A nanobody against a CAP-Gly domain from Mucor circinelloides

The starting design was a nanobody that sat with its CDR2 and CDR3 against a largely loop-built surface of a CAP-Gly domain-containing protein from Mucor circinelloides f. lusitanicus. All structures and binding effects here are model predictions, and experiments might show otherwise.

Target: MHKRVQLTRRPTLTVGTVEFIGHVEFADGVWIGVELDRRVGKNDGSVDGHRYFTSSPNRGVFVRPEDISLVV

Starting nanobody: QVQLQESGGGLVQAGGSLRLSCAASGRTFDDYVYGWFRQAPGKEREFVAAIHWDYDATKYVDSVKGRFTISRDNSKNTVYLEMNSLKPEDTAVYYCGARRRGSGRRMSVETVDYWGQGTQVTVSS

Modelled complex:
Amino acid sequence: MHKRVQLTRRPTLTVGTVEFIGHVEFADGVWIGVELDRRVGKNDGSVDGHRYFTSSPNRGVFVRPEDISLVV
Amino acid sequence: QVQLQESGGGLVQAGGSLRLSCAASGRTFDDYVYGWFRQAPGKEREFVAAIHWDYDATKYVDSVKGRFTISRDNSKNTVYLEMNSLKPEDTAVYYCGARRRGSGRRMSVETVDYWGQGTQVTVSS
């Protein structure tokens, strides 16, 4: 079940699909992995060599739950 | 290769604050994940905090959450540990550690590639 979300901390409309929800090795707390529709992300679903999901390069990004909203 | 130099340790009363600094020498600052560790007398070195390049994301050992803050200043190639509400149990030699990026391994005593010399923190009651 892949929810569509908007990133609320970007200056322009930035939408993607949630591909990961959970704890990660690089930070405390729950993180959301998003595959963005455009190549405006930071990764390919991996961080520091650990794979959480798979996307093409620069479409993956990790954000906090409070930094996304559902796309209606 | 990176060389690490800690500073900022000292004697402080319980409830007090200290800010530790870890200066990393060289143009390779961005190649590493940095962390703080501590070793109390008669105990093994333990993880305290780490900061990752991605997202400036941080991790802490449970005993220091809410009291300690790790941060970095890339213009100075320096990592900081801001320690507030210090307790006698925080007394230890504090070490900066660096691990190469890209391994997927968590920051731990076993994964650190380079250590600093340590700085003593003593918290009196």

Numbering runs sequentially along each chain, without an antibody scheme. The binder's CDR2 lay across target F26, reaching K42, N43 and F62 on one side and A27 and D28 on the other. CDR3 gathered around target D48. Each step made one replacement in the current lead, initially this design.

Step 1. The first replacement was K to W at position 59 in CDR2, where the lysine rested against target F26, A27 and D28. The variant was predicted to keep the lead's affinity and was not adopted. Tryptophan covered the same residues, while binder K65 gained a salt bridge to target D28 and binder R106 reached target V24 and E25, without net benefit.

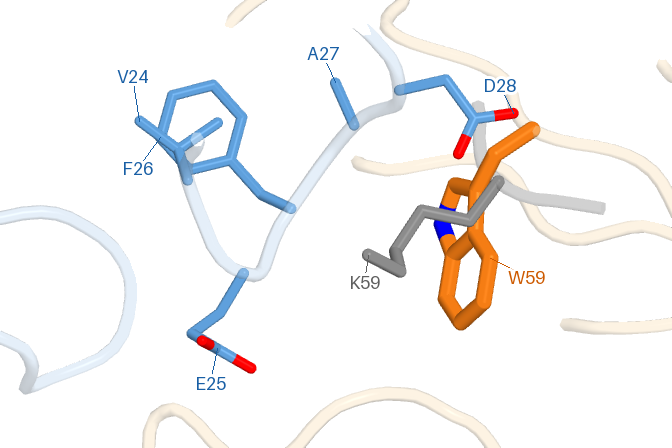
K to W at position 59 beside target V24 through D28, with the old side chain gray, the new one orange and target residues blue. Each close-up shows one of several predicted models, with close polar atoms joined by dashes; the description keeps to bonds found in a majority of the models.

Step 2. Next came D to W at position 54, where the aspartate touched target V47. The computed outcome was a wash, and the lead stood. The indole added target F26 and binder A57 reached target W31, but binder Y55 lost its hold on target N43 and F62. The gains and losses may have cancelled.

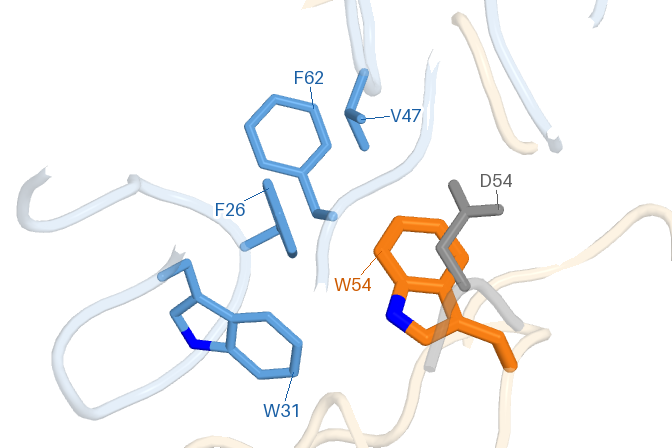
D to W at position 54 with target F26, W31, V47 and F62, the old binder laid onto the new pose.

Step 3. H to E at position 52 changed a CDR2 residue lying against target F26 and D48. The predicted verdict was unfavorable, and the complex could not be placed reliably. A carboxylate would probably be repelled by D48 and would cover the phenyl ring less well than histidine.

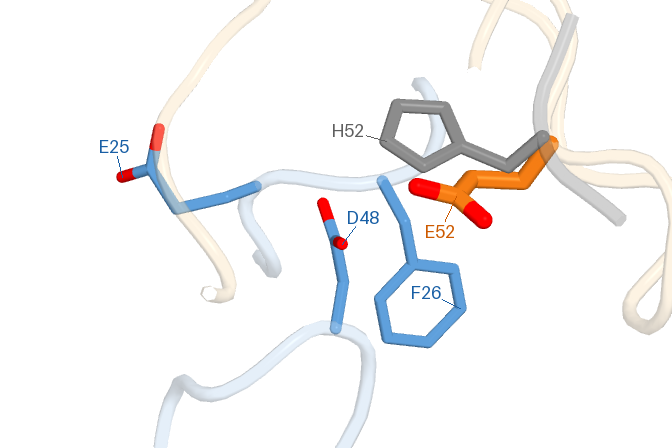
H to E at position 52 with target E25, F26 and D48, the variant laid onto the earlier pose.

Step 4. Y to R at position 55 replaced a tyrosine that contacted target F26, K42 and F62 and hydrogen-bonded to N43 and the F62 backbone. Affinity was predicted to hold, so the lead stayed. Arginine found no consistent partner, and binder A57 left target A27. The contacts do not explain why this cost so little.

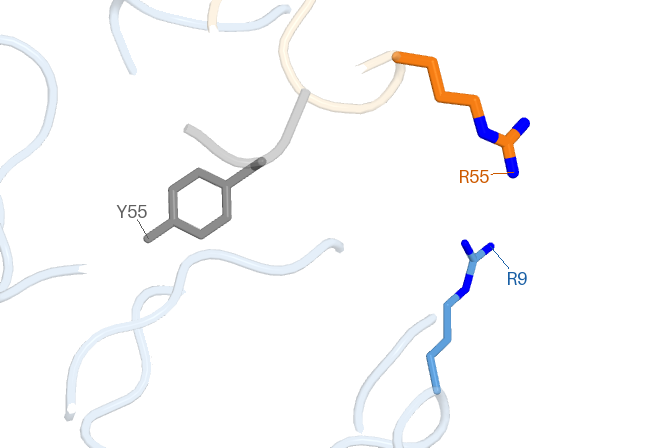
Y to R at position 55 with target R9, the old binder laid onto the new pose.

Step 5. R to F at position 99 in CDR3 replaced the salt-bridge partner of target D48. The modelled outcome was a loss, with no dependable binding geometry. A phenyl ring offers a carboxylate neither charge nor a hydrogen-bond donor, which likely accounts for it.

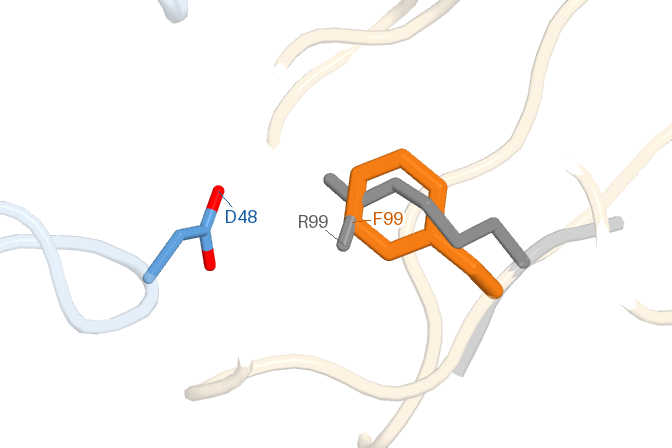
R to F at position 99 near target D48.

Step 6. Y to A at position 55 removed the ring and hydroxyl from among target F26, K42, N43 and F62. The computed verdict was neutral, leaving the lead unchanged. Alanine touched target F26 and V47, the binder's D54 backbone bonded to N43, and binder D56 paired with K42. Meanwhile, binder A57 left target A27, and binder T58 and Y60 let go of D28. CDR2 apparently compensated by settling differently.

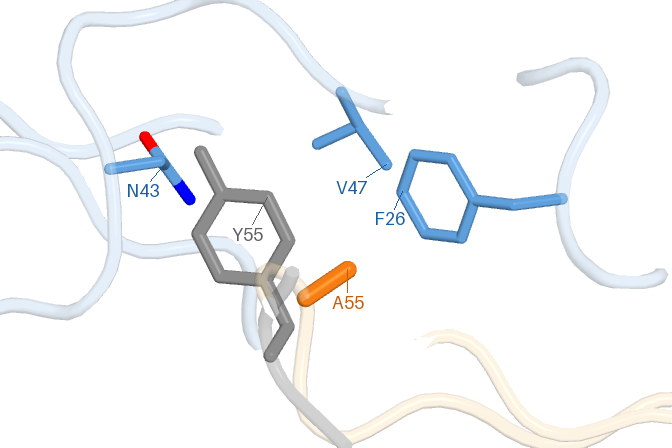
Y to A at position 55 with target F26, N43 and V47, the old binder laid onto the new pose.

Step 7. R to N at position 99 put a short amide in place of the arginine paired with target D48. This variant was predicted to lose affinity, and its placement was uncertain. Taken with phenylalanine, it suggests that the site needs arginine's charge or reach, and that polarity alone falls short.

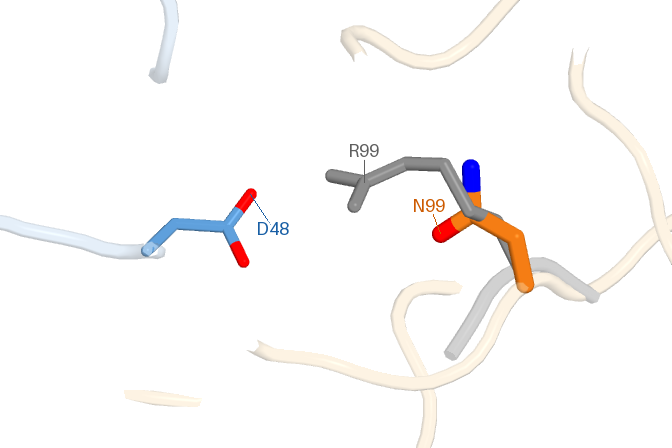
R to N at position 99 with target D48, the variant laid onto the earlier pose.

Step 8. R to K at position 106 altered a CDR3 residue that only grazed target E25. The predicted outcome was a gain, and this became the current lead. Lysine kept the positive charge and was just as marginal against E25, so the contacts offer no explanation.

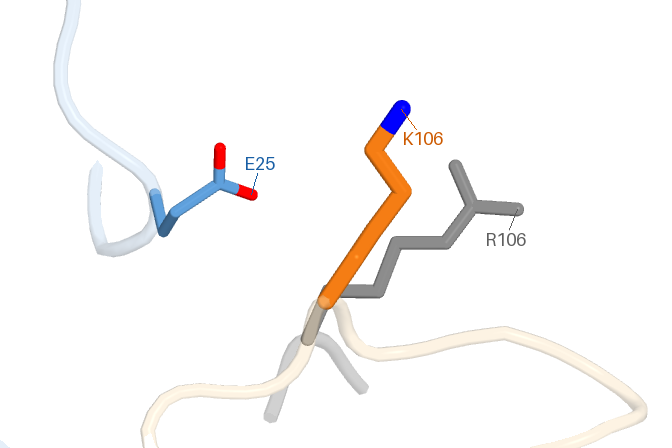
R to K at position 106 near target E25.

Step 9. T to I at position 58 changed a residue whose main chain hydrogen-bonded to that of target D28. The modelled verdict was strongly unfavorable, and no credible pose emerged. Since the contact was through backbone, the larger, nonpolar side chain may have acted indirectly, by disturbing the end of CDR2.

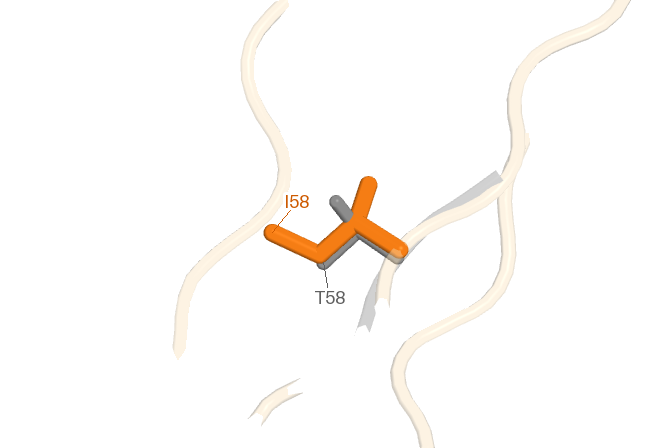
T to I at position 58, with no target residue close enough to draw.

Step 10. G to D at position 104 added a side chain where the binder's CDR3 and target D48 were bonded backbone to backbone. Affinity was expected to fall, and the binder had no well-defined position. The loop may need glycine's conformational freedom, and an acid near D48 could add repulsion.

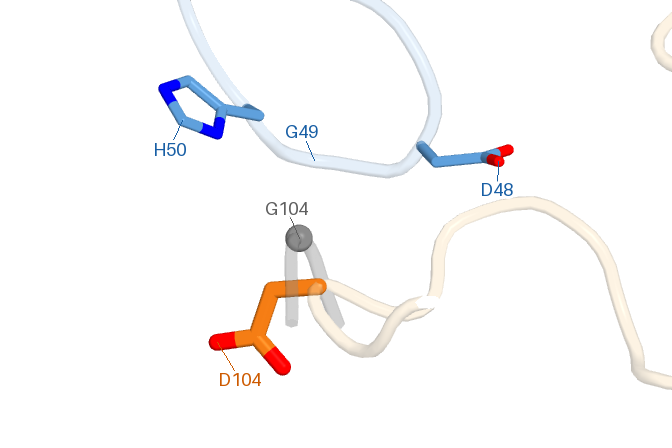
G to D at position 104 beside target D48, G49 and H50.

Step 11. W to K at position 53 replaced a CDR2 tryptophan with no lasting hold on the target. The computed outcome was a gain, and the variant took over as the current lead, retaining K106. Lysine also stayed clear of the target, but binder Y55 now reached target W31. The benefit may have come from a better-seated loop.

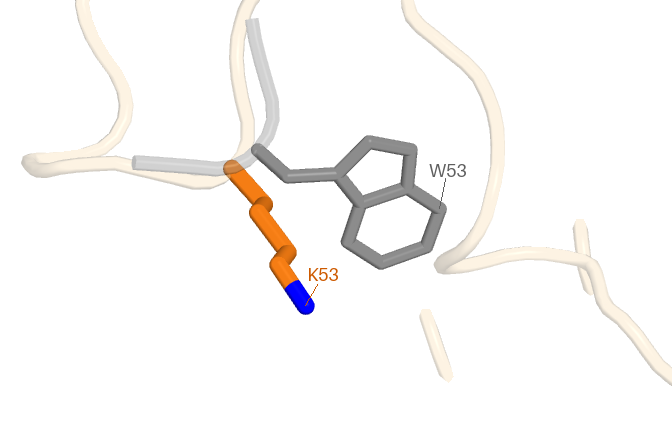
W to K at position 53, with no target residue near enough to draw.

Step 12. Y to S at position 55 shortened a side chain now nestled among target F26, W31, K42, V61 and F62, and still bonded to N43 and the F62 backbone. The predicted verdict was strongly unfavorable, with no trustworthy pose. Serine could hardly fill that space. Yet alanine and arginine had been tolerated earlier, so dependence on tyrosine may have arisen with K106 and K53.

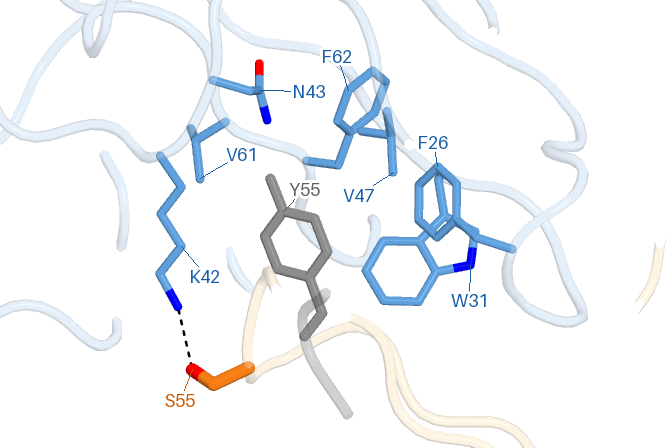
Y to S at position 55 among target F26, W31, K42, N43, V47, V61 and F62.

Step 13. Y to F at position 55 removed only the hydroxyl from the tyrosine bonded to target N43 and the F62 backbone. The variant was predicted to lose much affinity and could not be positioned with confidence. In this lead, the ring alone was apparently insufficient, pointing to a role for the hydroxyl's hydrogen bonds.

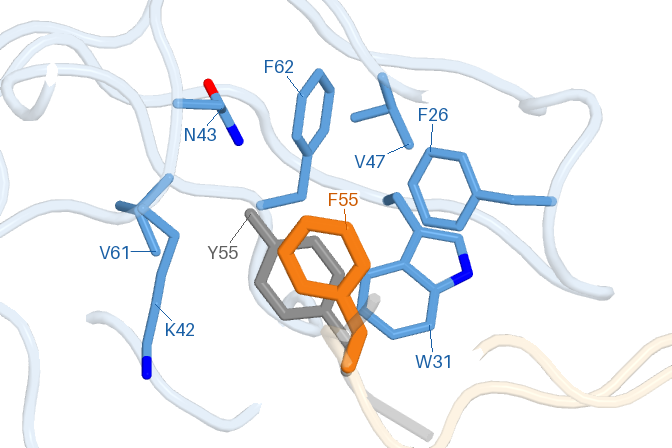
Y to F at position 55 among target F26, W31, K42, N43, V47, V61 and F62.

Step 14. G to N at position 104 placed a neutral amide at the main-chain link to target D48. The modelled outcome was a large loss, and the arrangement of the complex was unresolved. Asparagine is uncharged, so repulsion could not be the whole story at this position.

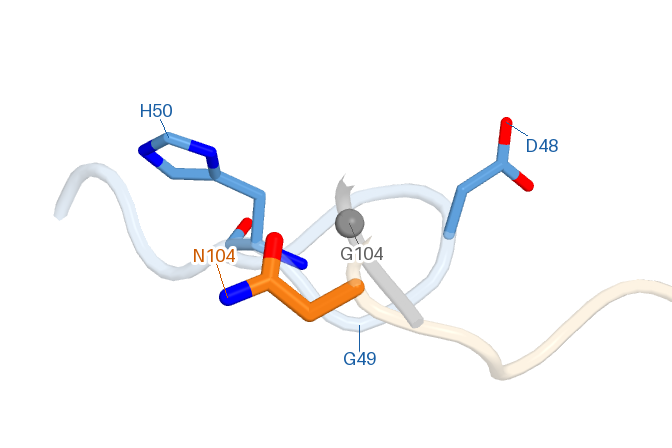
G to N at position 104 beside target D48, G49 and H50.

Step 15. G to R at position 104 tried a long, positive side chain at the same backbone bond to target D48. The computed verdict was strongly unfavorable. The bond survived, arginine touched target G49, and binder H52 gained contact with D48, so the contacts do not explain the drop. With acid, amide and base all faring worse, the likeliest inference is that the loop's shape favors glycine.

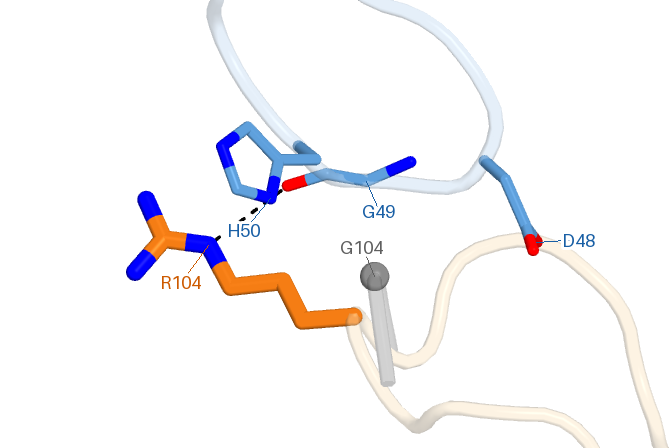
G to R at position 104 beside target D48, G49 and H50.

Step 16. H to L at position 52 replaced a histidine that, in the current lead, leaned on target F26. Affinity was predicted to decline. Leucine touched both F26 and D48, but binder K59 lost a hydrogen bond to the target's E25 backbone. As neither leucine nor glutamate matched it, histidine's flat, polar ring may suit this gap between an aromatic and an acid.

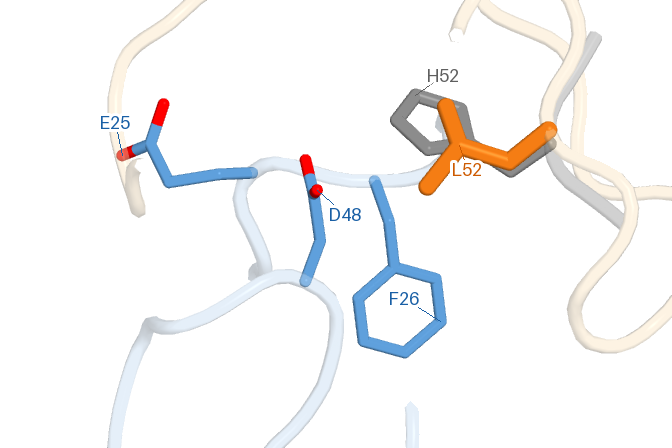
H to L at position 52 with target E25, F26 and D48.

Step 17. R to Y at position 101 changed a CDR3 arginine lying against target D48. The predicted outcome was a gain, and Y101 joined K53 and K106 in the current lead. Tyrosine kept the contact and added a hydrogen bond to the D48 backbone, while binder H52 now touched and hydrogen-bonded to D48. This fuller enclosure of the aspartate probably outweighed the lost charge.

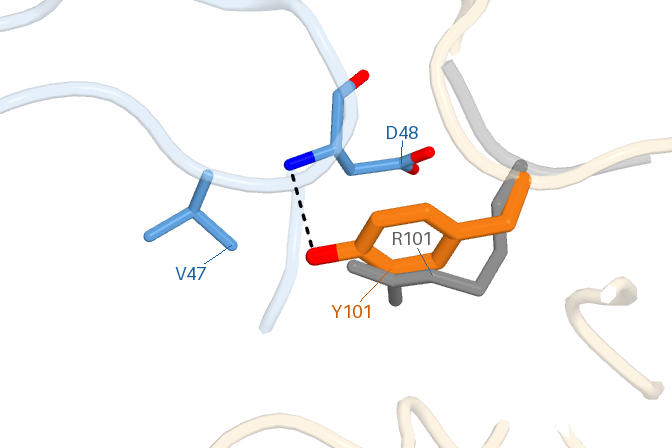
R to Y at position 101 beside target V47 and D48.

Step 18. A to P at position 57 altered a small CDR2 residue set against target F26 and A27. The modelled verdict was strongly unfavorable, and no convincing complex formed. Proline restricts the backbone and lacks an amide hydrogen, so it may have distorted the stretch leading to the bonds with target D28.

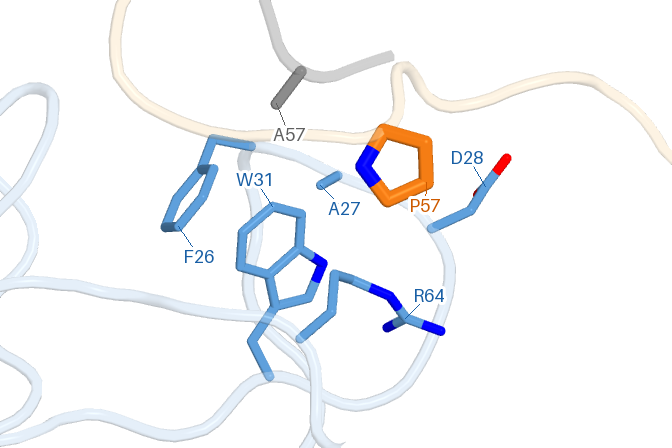
A to P at position 57 with target F26, A27, D28, W31 and R64, the variant laid onto the earlier pose.

The best design overall was the lead from step 17, carrying R to K at position 106, W to K at position 53 and R to Y at position 101. It was predicted to bind far better than the start, though confidence in its interface was only moderate.

Final nanobody: QVQLQESGGGLVQAGGSLRLSCAASGRTFDDYVYGWFRQAPGKEREFVAAIHKDYDATKYVDSVKGRFTISRDNSKNTVYLEMNSLKPEDTAVYYCGARRYGSGRKMSVETVDYWGQGTQVTVSS

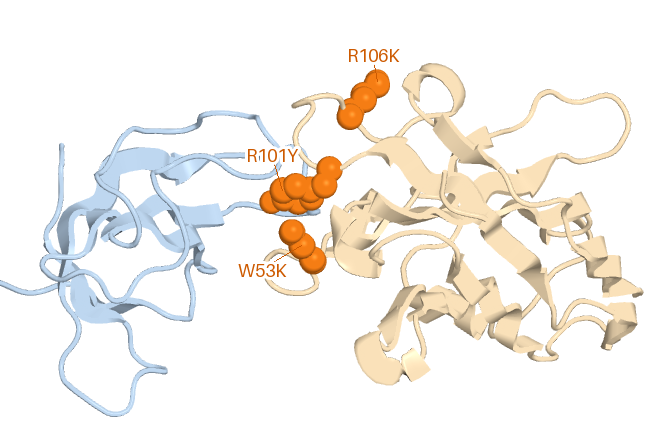
The final complex, target pale blue and binder pale orange, with side chains that differ from the start as orange spheres.

For this target, the predictions favor a binder that covers F26 and surrounds D48. Around target D48, they favor arginine at binder position 99 for the salt bridge, tyrosine at 101, and glycine at 104, with backbone bonds from 102 and 104. Around target F26, they favor histidine at 52, alanine over proline at 57 and, in the later leads, tyrosine at 55, with its hydroxyl available to target N43 and the F62 backbone. Threonine at 58 is preferred to isoleucine where binder residues 58 and 60 bond to target D28 through their main chain. Lysine is favored at 53 and 106, although neither makes a firm contact. The changes to avoid are acids close to target D48, loss of R99 or H52, and side chains at 104. Tryptophan at 54 or 59 offers no predicted advantage.